The target is a thioredoxin domain-containing protein from Flavobacteriaceae.

Target sequence: MKLKRKYIFILLLLPLVFSSCKSSQQTIVKATEEIPYFTFYRLDHHRFVKDDFDTERIKFILYFNSECDHCQKQARWLKKEMRENPTAFKDLEMIFISFEEMSMIASFRDKYQFNQSNITFLQDSRLTFADKFGVGSFPSILIYSKDSKLIKKFEGETKVEEILPFIK

Starting nanobody, numbered sequentially along the chain: EVQLVESGGGLVQAGGSLRLSCAASGFTFSILGTTWYRQAPGKEREWVAAIISSGTTRYADSVKGRFTISRDNSKNTVYLQMNSLKPEDTAVYYCNVLVKLRGGPMQLYWGQGTQVTVSS

Computed backbone of the complex, before any changes:
């Protein structure tokens, strides 16, 4: 029984603190049902805000770190699928975002040749993405509908065949 | 499991200084970035400052020139030096730490917060 009022059952340890140490524990954060307000920056330093999304496209949002092996694997899988099945992604609005320096973000774009016009690279300069979008891992992929409603969240590297049903 | 301990809050007169600490401990991990937030009563949480693993620091306009974020990697501790404090800096200050766990994905952790009160 793991209800809050029963956390005192651990009499040999910190009896009440187990249930109240939420701030010291890994937070399980749910992705937001709607795209929140945010301010991110394009690699040319222009602002990118919620109103800049294309209302006619499904949004594919990748939160990454270029030095993370799991993110590098995700990039290789995405590029392979885009090469082998180019029509699967052409109608998406794709956002690839990282808190890294813009030069590192650009290097990641160039290394994997993510040059399609429907891909926008953004810097999360304030490290706010995880909190605002409700994610806790790299990589994370969020799929939002044309109406900016959450369709699916993936935490950790995910095979593209598992993603395809959610982007049509 | 990673645990965060925030400390250094308190009551100070306007113009004074405080240094907040955010110490991370627990299983084997490395810190990729630390962010300070604050929340005043009745207001939304506000981003204050961040430091990433490269050592780059970033500040909200409202605190630039007054606050300095720094880290001591040997102690897995991030500091927020707050100088020239104003009554509007009164808030609960929270640290948020992005860690890389041994053999695992990256994880985000929040501290419980430390109260800063600046009297006029």
């Amino acid at each position: 029984m793991k209800l809050k009022r029963k956390y005192i059952f651990i009499l040999l340890l910190l009896p009440l603190v187990f249930s109240s140490c939420k701030s010291s524990q890994q937070t399980i954060v749910k992705a937001t049902e709607e795209i929140p307000y945010f301010t991110f920056y394009r690699l040319d330093h222009h602002r990118f805000v919620k109103d800049d999304f294309d209302t006619e496209r499904i949004k594919f949002i990748l939160y990454f770190n270029s030095e993370c092996d799991h993110c590098q694997k995700q990039a290789r899988w995405l590029k392979k699928e885009m090469r082998e099945n180019p029509t699967a992604f052409k109608d998406l609005e794709m956002i690839f975002i990282s808190f890294e320096e813009m030069s590192m973000i650009a290097s990641f774009r160039d290394k994997y040749q993510f040059n399609q016009s429907n891909i926008t690279f953004l810097q999360d300069s304030r490290l706010t993405f995880a909190d605002k979008f409700g994610v806790g891992s790299f990589p994370s992929i969020l799929i939002y509908s044309k109406d900016s409603k959450l369709i699916k969240k993936f935490e950790g590297e995910t095979k593209v065949e598992e993603i395809l049903p959610f982007i049509k | 499991e990673v645990q965060l301990v925030e400390s250094g809050g308190g009551l100070v007169q306007a113009g004074g200084s405080l240094r907040l600490s955010c110490a991370a401990s627990g299983f084997t991990f490395s810190i990729l970035g630390t962010t300070w937030y604050r929340q005043a009563p009745g207001k939304e949480r506000e981003w204050v400052a961040a430091i990433i693993s490269s050592g780059t620091t970033r500040y909200a306009d409202s605190v630039k020139g007054r606050f300095t974020i720094s880290r001591d990697n040997s102690k897995n501790t991030v500091y927020l030096q707050m100088n020239s404090l104003k009554p509007e800096d009164t808030a609960v200050y929270y640290c948020n730490v992005l860690v890389k766990l041994r053999g695992g994905p990256m994880q985000l952790y929040w501290g419980q917060g430390t109260q800063v009160t600046v009297s006029s």

All structures and binding outcomes here are computer predictions, not measurements.

## Mutant 1: I52Y/Y109T

In the binder, CDR2 residue I52 rests against target F99 and L127, and CDR3 residue Y109 against target Q25. How does I52Y/Y109T fare against the parent sequence, the best design so far?

Result: It is predicted to fare far worse. Y52 moves to target E67, E100, E101 and M104, while T109 makes no lasting contact. The binder shifts and loses its R45 salt bridge to target D131. Tyrosine may be too bulky at 52, though either substitution could be responsible.

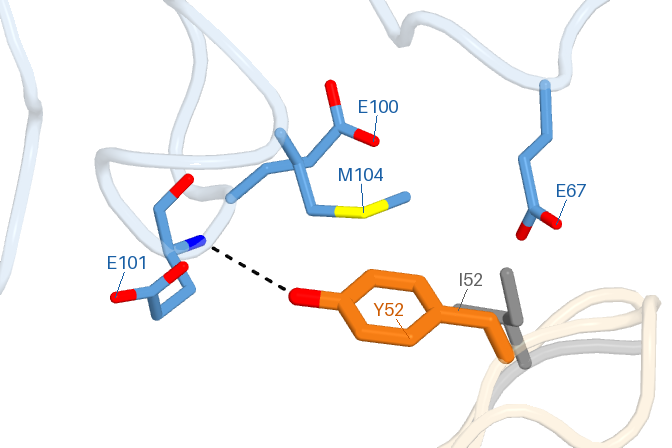
I52Y near target E67, E100, E101 and M104, with the old side chain overlaid in gray, the new one orange and the target blue. In every panel, a dashed line is a polar contact in that particular model; the description keeps to bonds found in a majority of the models.

## Mutant 2: A50H

A50, in CDR2, only grazes target L127. Is A50H a good or bad idea for binding?

Result: A bad idea, as predicted binding drops. H50 just reaches target S125, and the binder shifts, pulling its I52 off target F99 and L127. Histidine probably crowds this hydrophobic contact.

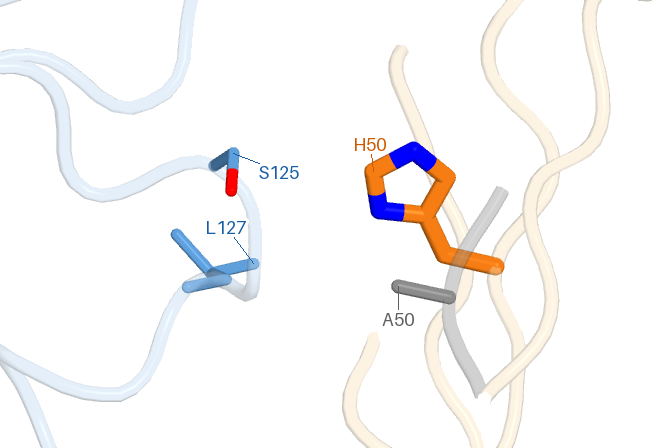
A50H beside target S125 and L127.

## Mutant 3: R58G

CDR2 residue R58 forms a salt bridge with target E101 and hydrogen bonds to the backbone of target F99 and S125. What is the likely effect of R58G?

Result: A predicted loss in binding. Glycine has no side chain to make these bonds, and the binder shifts. Arginine seems to anchor the starting pose.

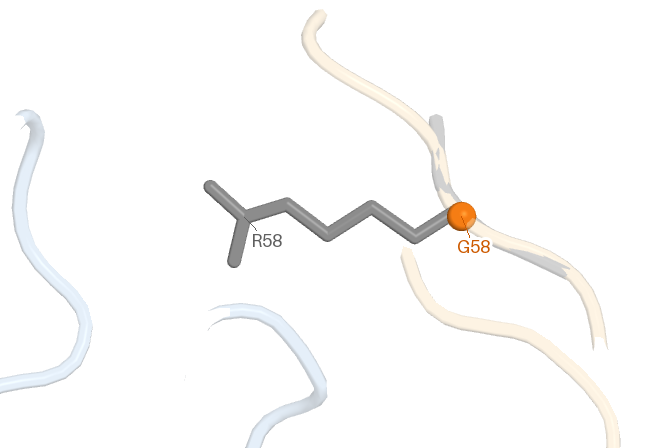
R58G, with the old binder overlaid and no target residue close enough to draw.

## Mutant 4: P105Q/M106K

In CDR3, P105 brushes target S137, and M106 lies against target N65, C68 and F138. Does P105Q/M106K help or hurt?

Result: It hurts predicted binding badly. Q105 finds no stable partner, and K106 keeps only target F138. A charge may suit this largely nonpolar spot poorly, but neither substitution is tested alone.

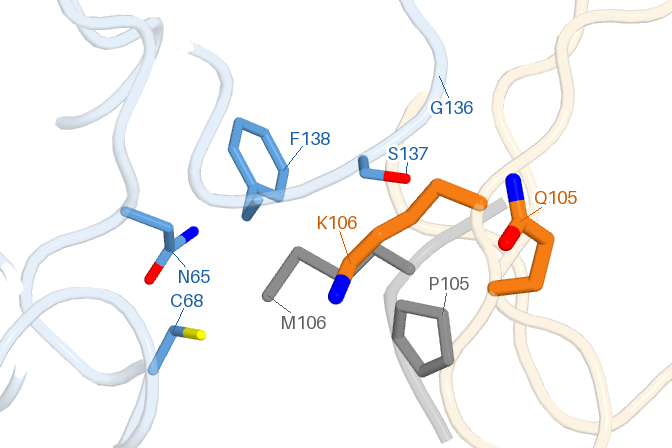
P105Q/M106K near target N65, C68, G136, S137 and F138.

## Mutant 5: T35I/R58L

CDR1 residue T35 lightly touches target R126 and L127, while R58 bonds with target F99, E101 and S125. How does predicted affinity change with T35I/R58L?

Result: Predicted affinity falls sharply, and no reliable pose emerges. Leucine cannot replace arginine's polar bonds, which may contribute, but there are no trustworthy contacts to explain the loss.

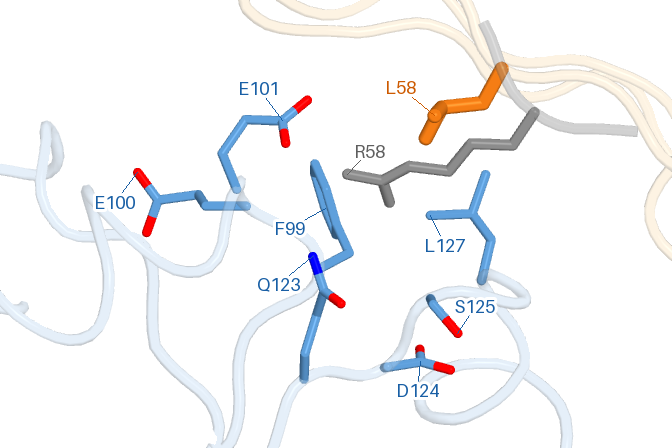
R58L near target F99, E101 and S125.

## Mutant 6: P105V/Q107R

CDR3 residue P105 skims target S137, and Q107 skims target G136 and S137. Does P105V/Q107R favour or disfavour binding?

Result: It favours predicted binding and becomes the parent sequence. R107 hydrogen bonds to target S137, V105 grazes target H70, and the backbone of binder G103 gains a hydrogen bond to that histidine. Both arginine's reach and a freer loop could contribute.

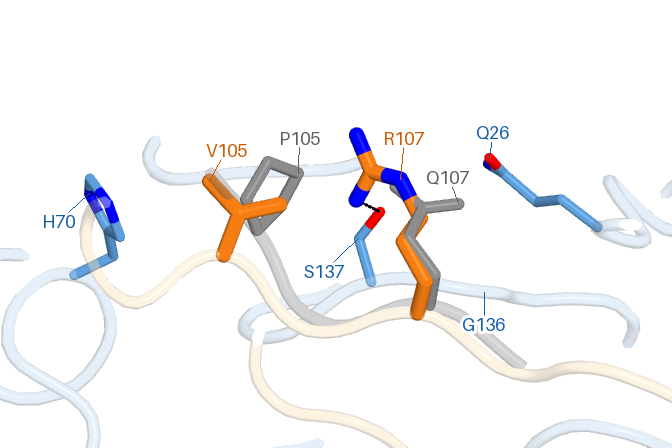
P105V/Q107R near target H70, G136 and S137.

## Mutant 7: I52L/M106F

Binder I52 contacts target F99 and L127, and binder M106 contacts target N65, C68 and F138. How does I52L/M106F compare with the parent sequence?

Result: It fares better in the prediction, and both substitutions are kept. L52 retains target L127. F106 settles among target Y63, A130 and V135 through F138, forming a backbone hydrogen bond with G136. The ring plausibly fills a hydrophobic hollow, although its share of the gain is not isolated.

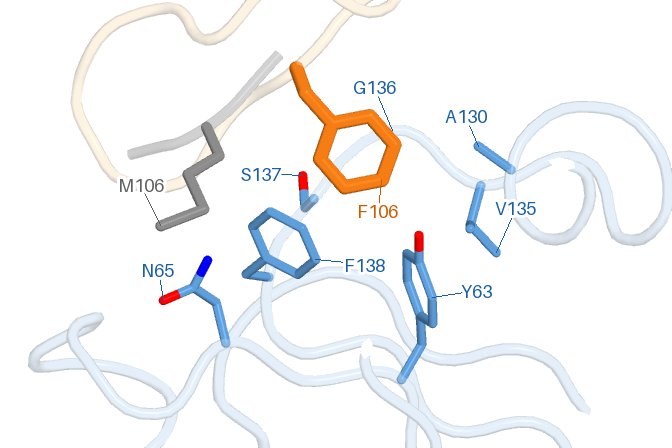
M106F among target Y63, A130, G136 and F138.

## Mutant 8: G104R/F106P

In CDR3, G104 pairs backbone to backbone with target F138, and F106 occupies the hollow by target Y63. Is G104R/F106P a good or bad idea?

Result: A bad one, with a steep predicted drop. The binder shifts, R104 makes a backbone hydrogen bond to target H70, and P106 meets only target C68 and F138. Emptying the hollow is a likely cause, though arginine may add to it.

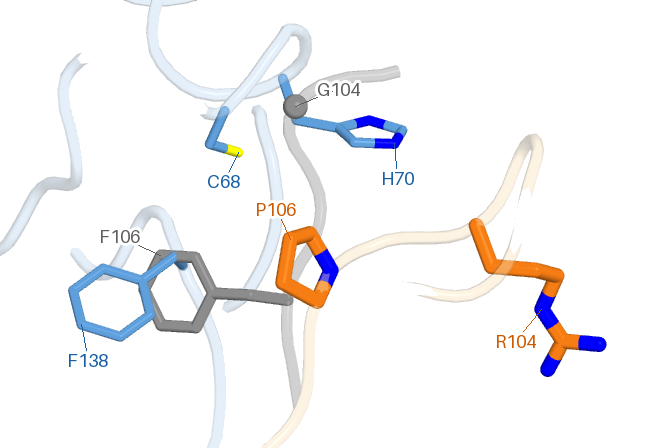
G104R/F106P near target C68, H70 and F138, with the old binder overlaid.

## Mutant 9: G104T

Binder G104 holds target F138 through its backbone. What is G104T likely to do?

Result: No real change is predicted, so the parent sequence stays. T104 preserves that bond and adds contact with target H70 and G156. The backbone bond may matter more here than a small side chain.

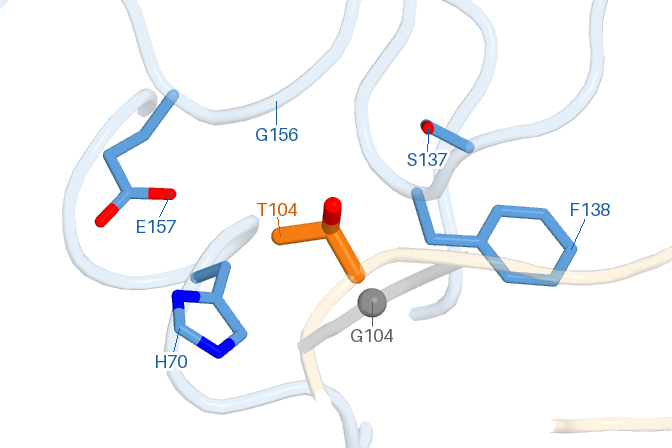
G104T near target H70, F138 and G156, with the old binder overlaid.

## Mutant 10: V105P

Binder V105 has only faint contact with target G136 and S137. Does V105P, restoring the starting residue, help or hurt?

Result: It hurts greatly in the prediction. P105 still grazes target G136, but binder G104 and R107 lose their hydrogen bonds to the backbone of target F138 and G136. Proline probably constrains the loop in a shape that pairs poorly with this stretch.

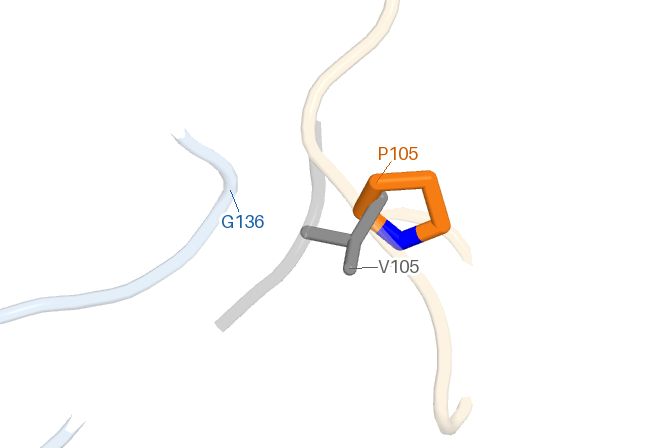
V105P beside target G136, with the old binder overlaid.

## Mutant 11: L52W/G104S

Binder L52 leans on target L127, and binder G104 bonds with the backbone of target F138. What happens to predicted affinity with L52W/G104S?

Result: Predicted affinity falls a long way. W52 contacts target F99 and L127, but the binder shifts, S104 moves to target D69, and F106 leaves the hollow. Since threonine is tolerated at 104, tryptophan's bulk is the likelier cause.

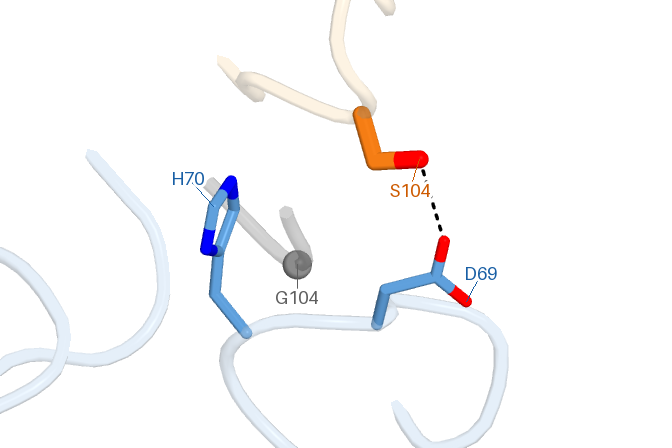
G104S near target D69 and H70, with the old binder overlaid.

## Mutant 12: R58G/L108Q

Binder R58 now touches only target S125, and CDR3 residue L108 touches target A130 and D131. Does R58G/L108Q favour or disfavour binding?

Result: It is predicted to do neither and is not kept. The pose shifts and G58 loses contact, while Q108 keeps both partners and hydrogen bonds to the backbone of target A130. R58 may matter less without its salt bridge, or glutamine may compensate.

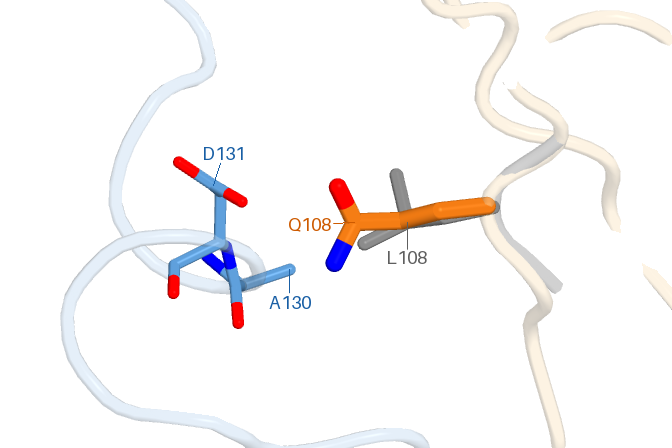
L108Q beside target A130 and D131, with the old binder overlaid.

## Mutant 13: T35P/R107K

Binder T35 brushes target R126 and L127, and binder R107 hydrogen bonds to the backbone of target G136. How does T35P/R107K fare?

Result: About equally in the prediction, leaving the parent sequence unchanged. K107 loses contact, and binder T56 loses its bond to target E101. Meanwhile P35 meets target L127, and binder Y37 engages target R126 and T128. Gains and losses may cancel.

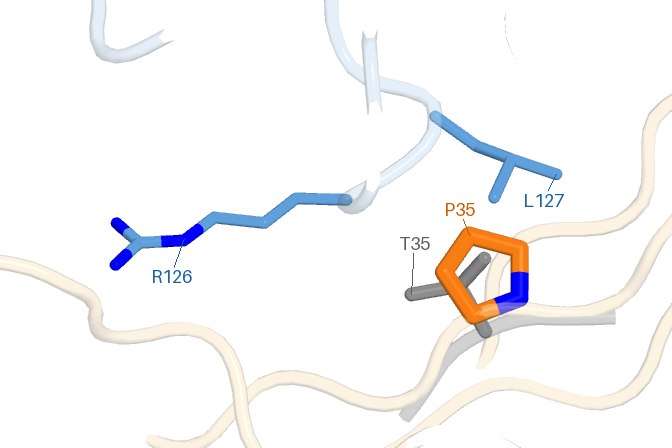
T35P beside target R126 and L127, with the old binder overlaid.

## Mutant 14: L108F

Binder L108 sits against target A130 and D131. Is L108F a good or bad idea?

Result: A good idea, as predicted affinity rises, and it joins the parent sequence. The binder shifts so that F108 enters the hollow of target Y63, L127, A130, G136 and F138, pairing with the G136 backbone. Binder F106 moves toward target N65 and takes over G104's backbone bond to target F138. Two rings apparently cover this surface better than one.

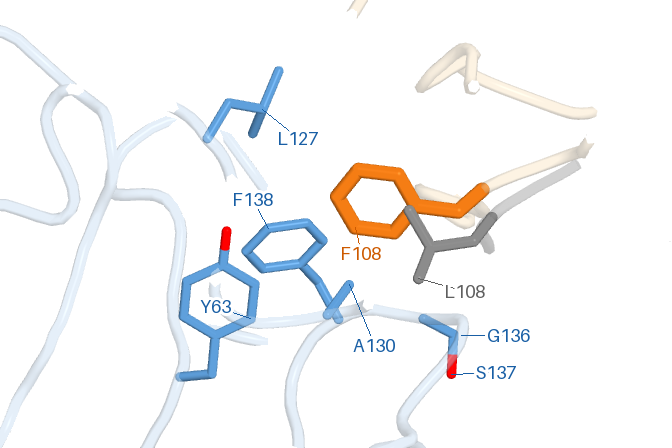
L108F among target Y63, L127, A130, G136 and F138, with the old binder overlaid.

## Mutant 15: T56A/L98M

CDR2 residue T56 hydrogen bonds to target E101, and CDR3 residue L98 contacts target F99 and F138. What is the likely effect of T56A/L98M?

Result: A loss in predicted binding. A56 cannot make the bond, and M98 turns to target L127. The pose shifts, restoring binder R58's salt bridge to target E101 but drawing F106 off target N65 and C68. Looser CDR3 packing may be the cause, though the substitutions are not separated.

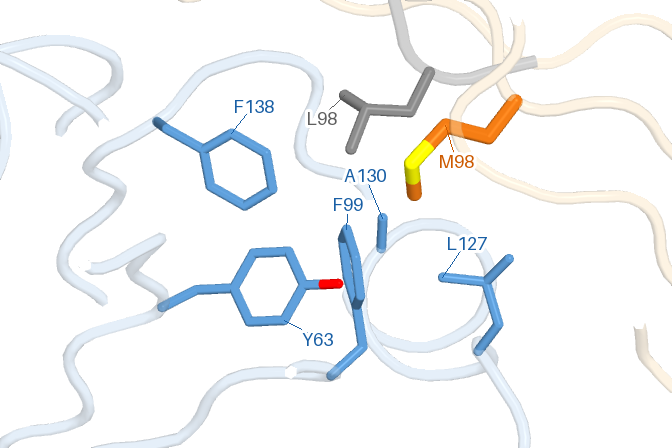
L98M near target F99, L127 and F138.

## Mutant 16: S54T

CDR2 residue S54 only just reaches target E101. Does S54T help or hurt?

Result: Neither, by the prediction, and it is not kept. T54 also merely grazes that glutamate, so the extra methyl probably has little to do.

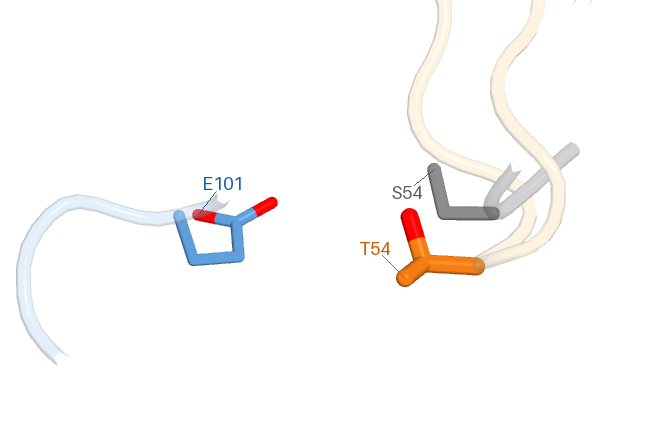
S54T beside target E101.

## What the target wants

The best design is mutant 14, carrying I52L/P105V/M106F/Q107R/L108F, and it is predicted to bind far better than the start.

Final sequence: EVQLVESGGGLVQAGGSLRLSCAASGFTFSILGTTWYRQAPGKEREWVAAILSSGTTRYADSVKGRFTISRDNSKNTVYLQMNSLKPEDTAVYYCNVLVKLRGGVFRFYWGQGTQVTVSS

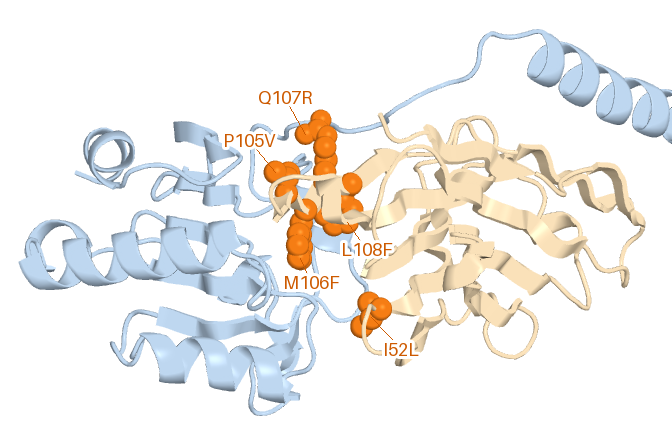
The final complex, with the target pale blue, the binder pale orange and substituted side chains as orange spheres.

The predictions favour aromatic side chains at binder positions 106 and 108. F108 fills the hollow between target Y63, L127, A130 and F138, while F106 covers target N65, C68 and F138. Their backbones pair with target G136 and F138, respectively, and valine at 105 seems to suit this loop better than proline.

Medium aliphatic side chains at binder 52 and 98 cover target F99, L127 and F138, with a small residue favoured at 50. Around this core, binder T35 and W47 hydrogen bond to the backbone of target L127 and R126, and T56 bonds to target E101. Framework residues Y37, R45 and W110 gather around target D131, with R45 supplying a salt bridge.

Binder positions 54 and 104 tolerate threonine, and the value of R58 appears to depend on the pose. The predictions argue against histidine at 50 and proline at 105. Less certainly, since they come only in paired substitutions, they also disfavour large aromatics at 52 and lysine or proline at 106.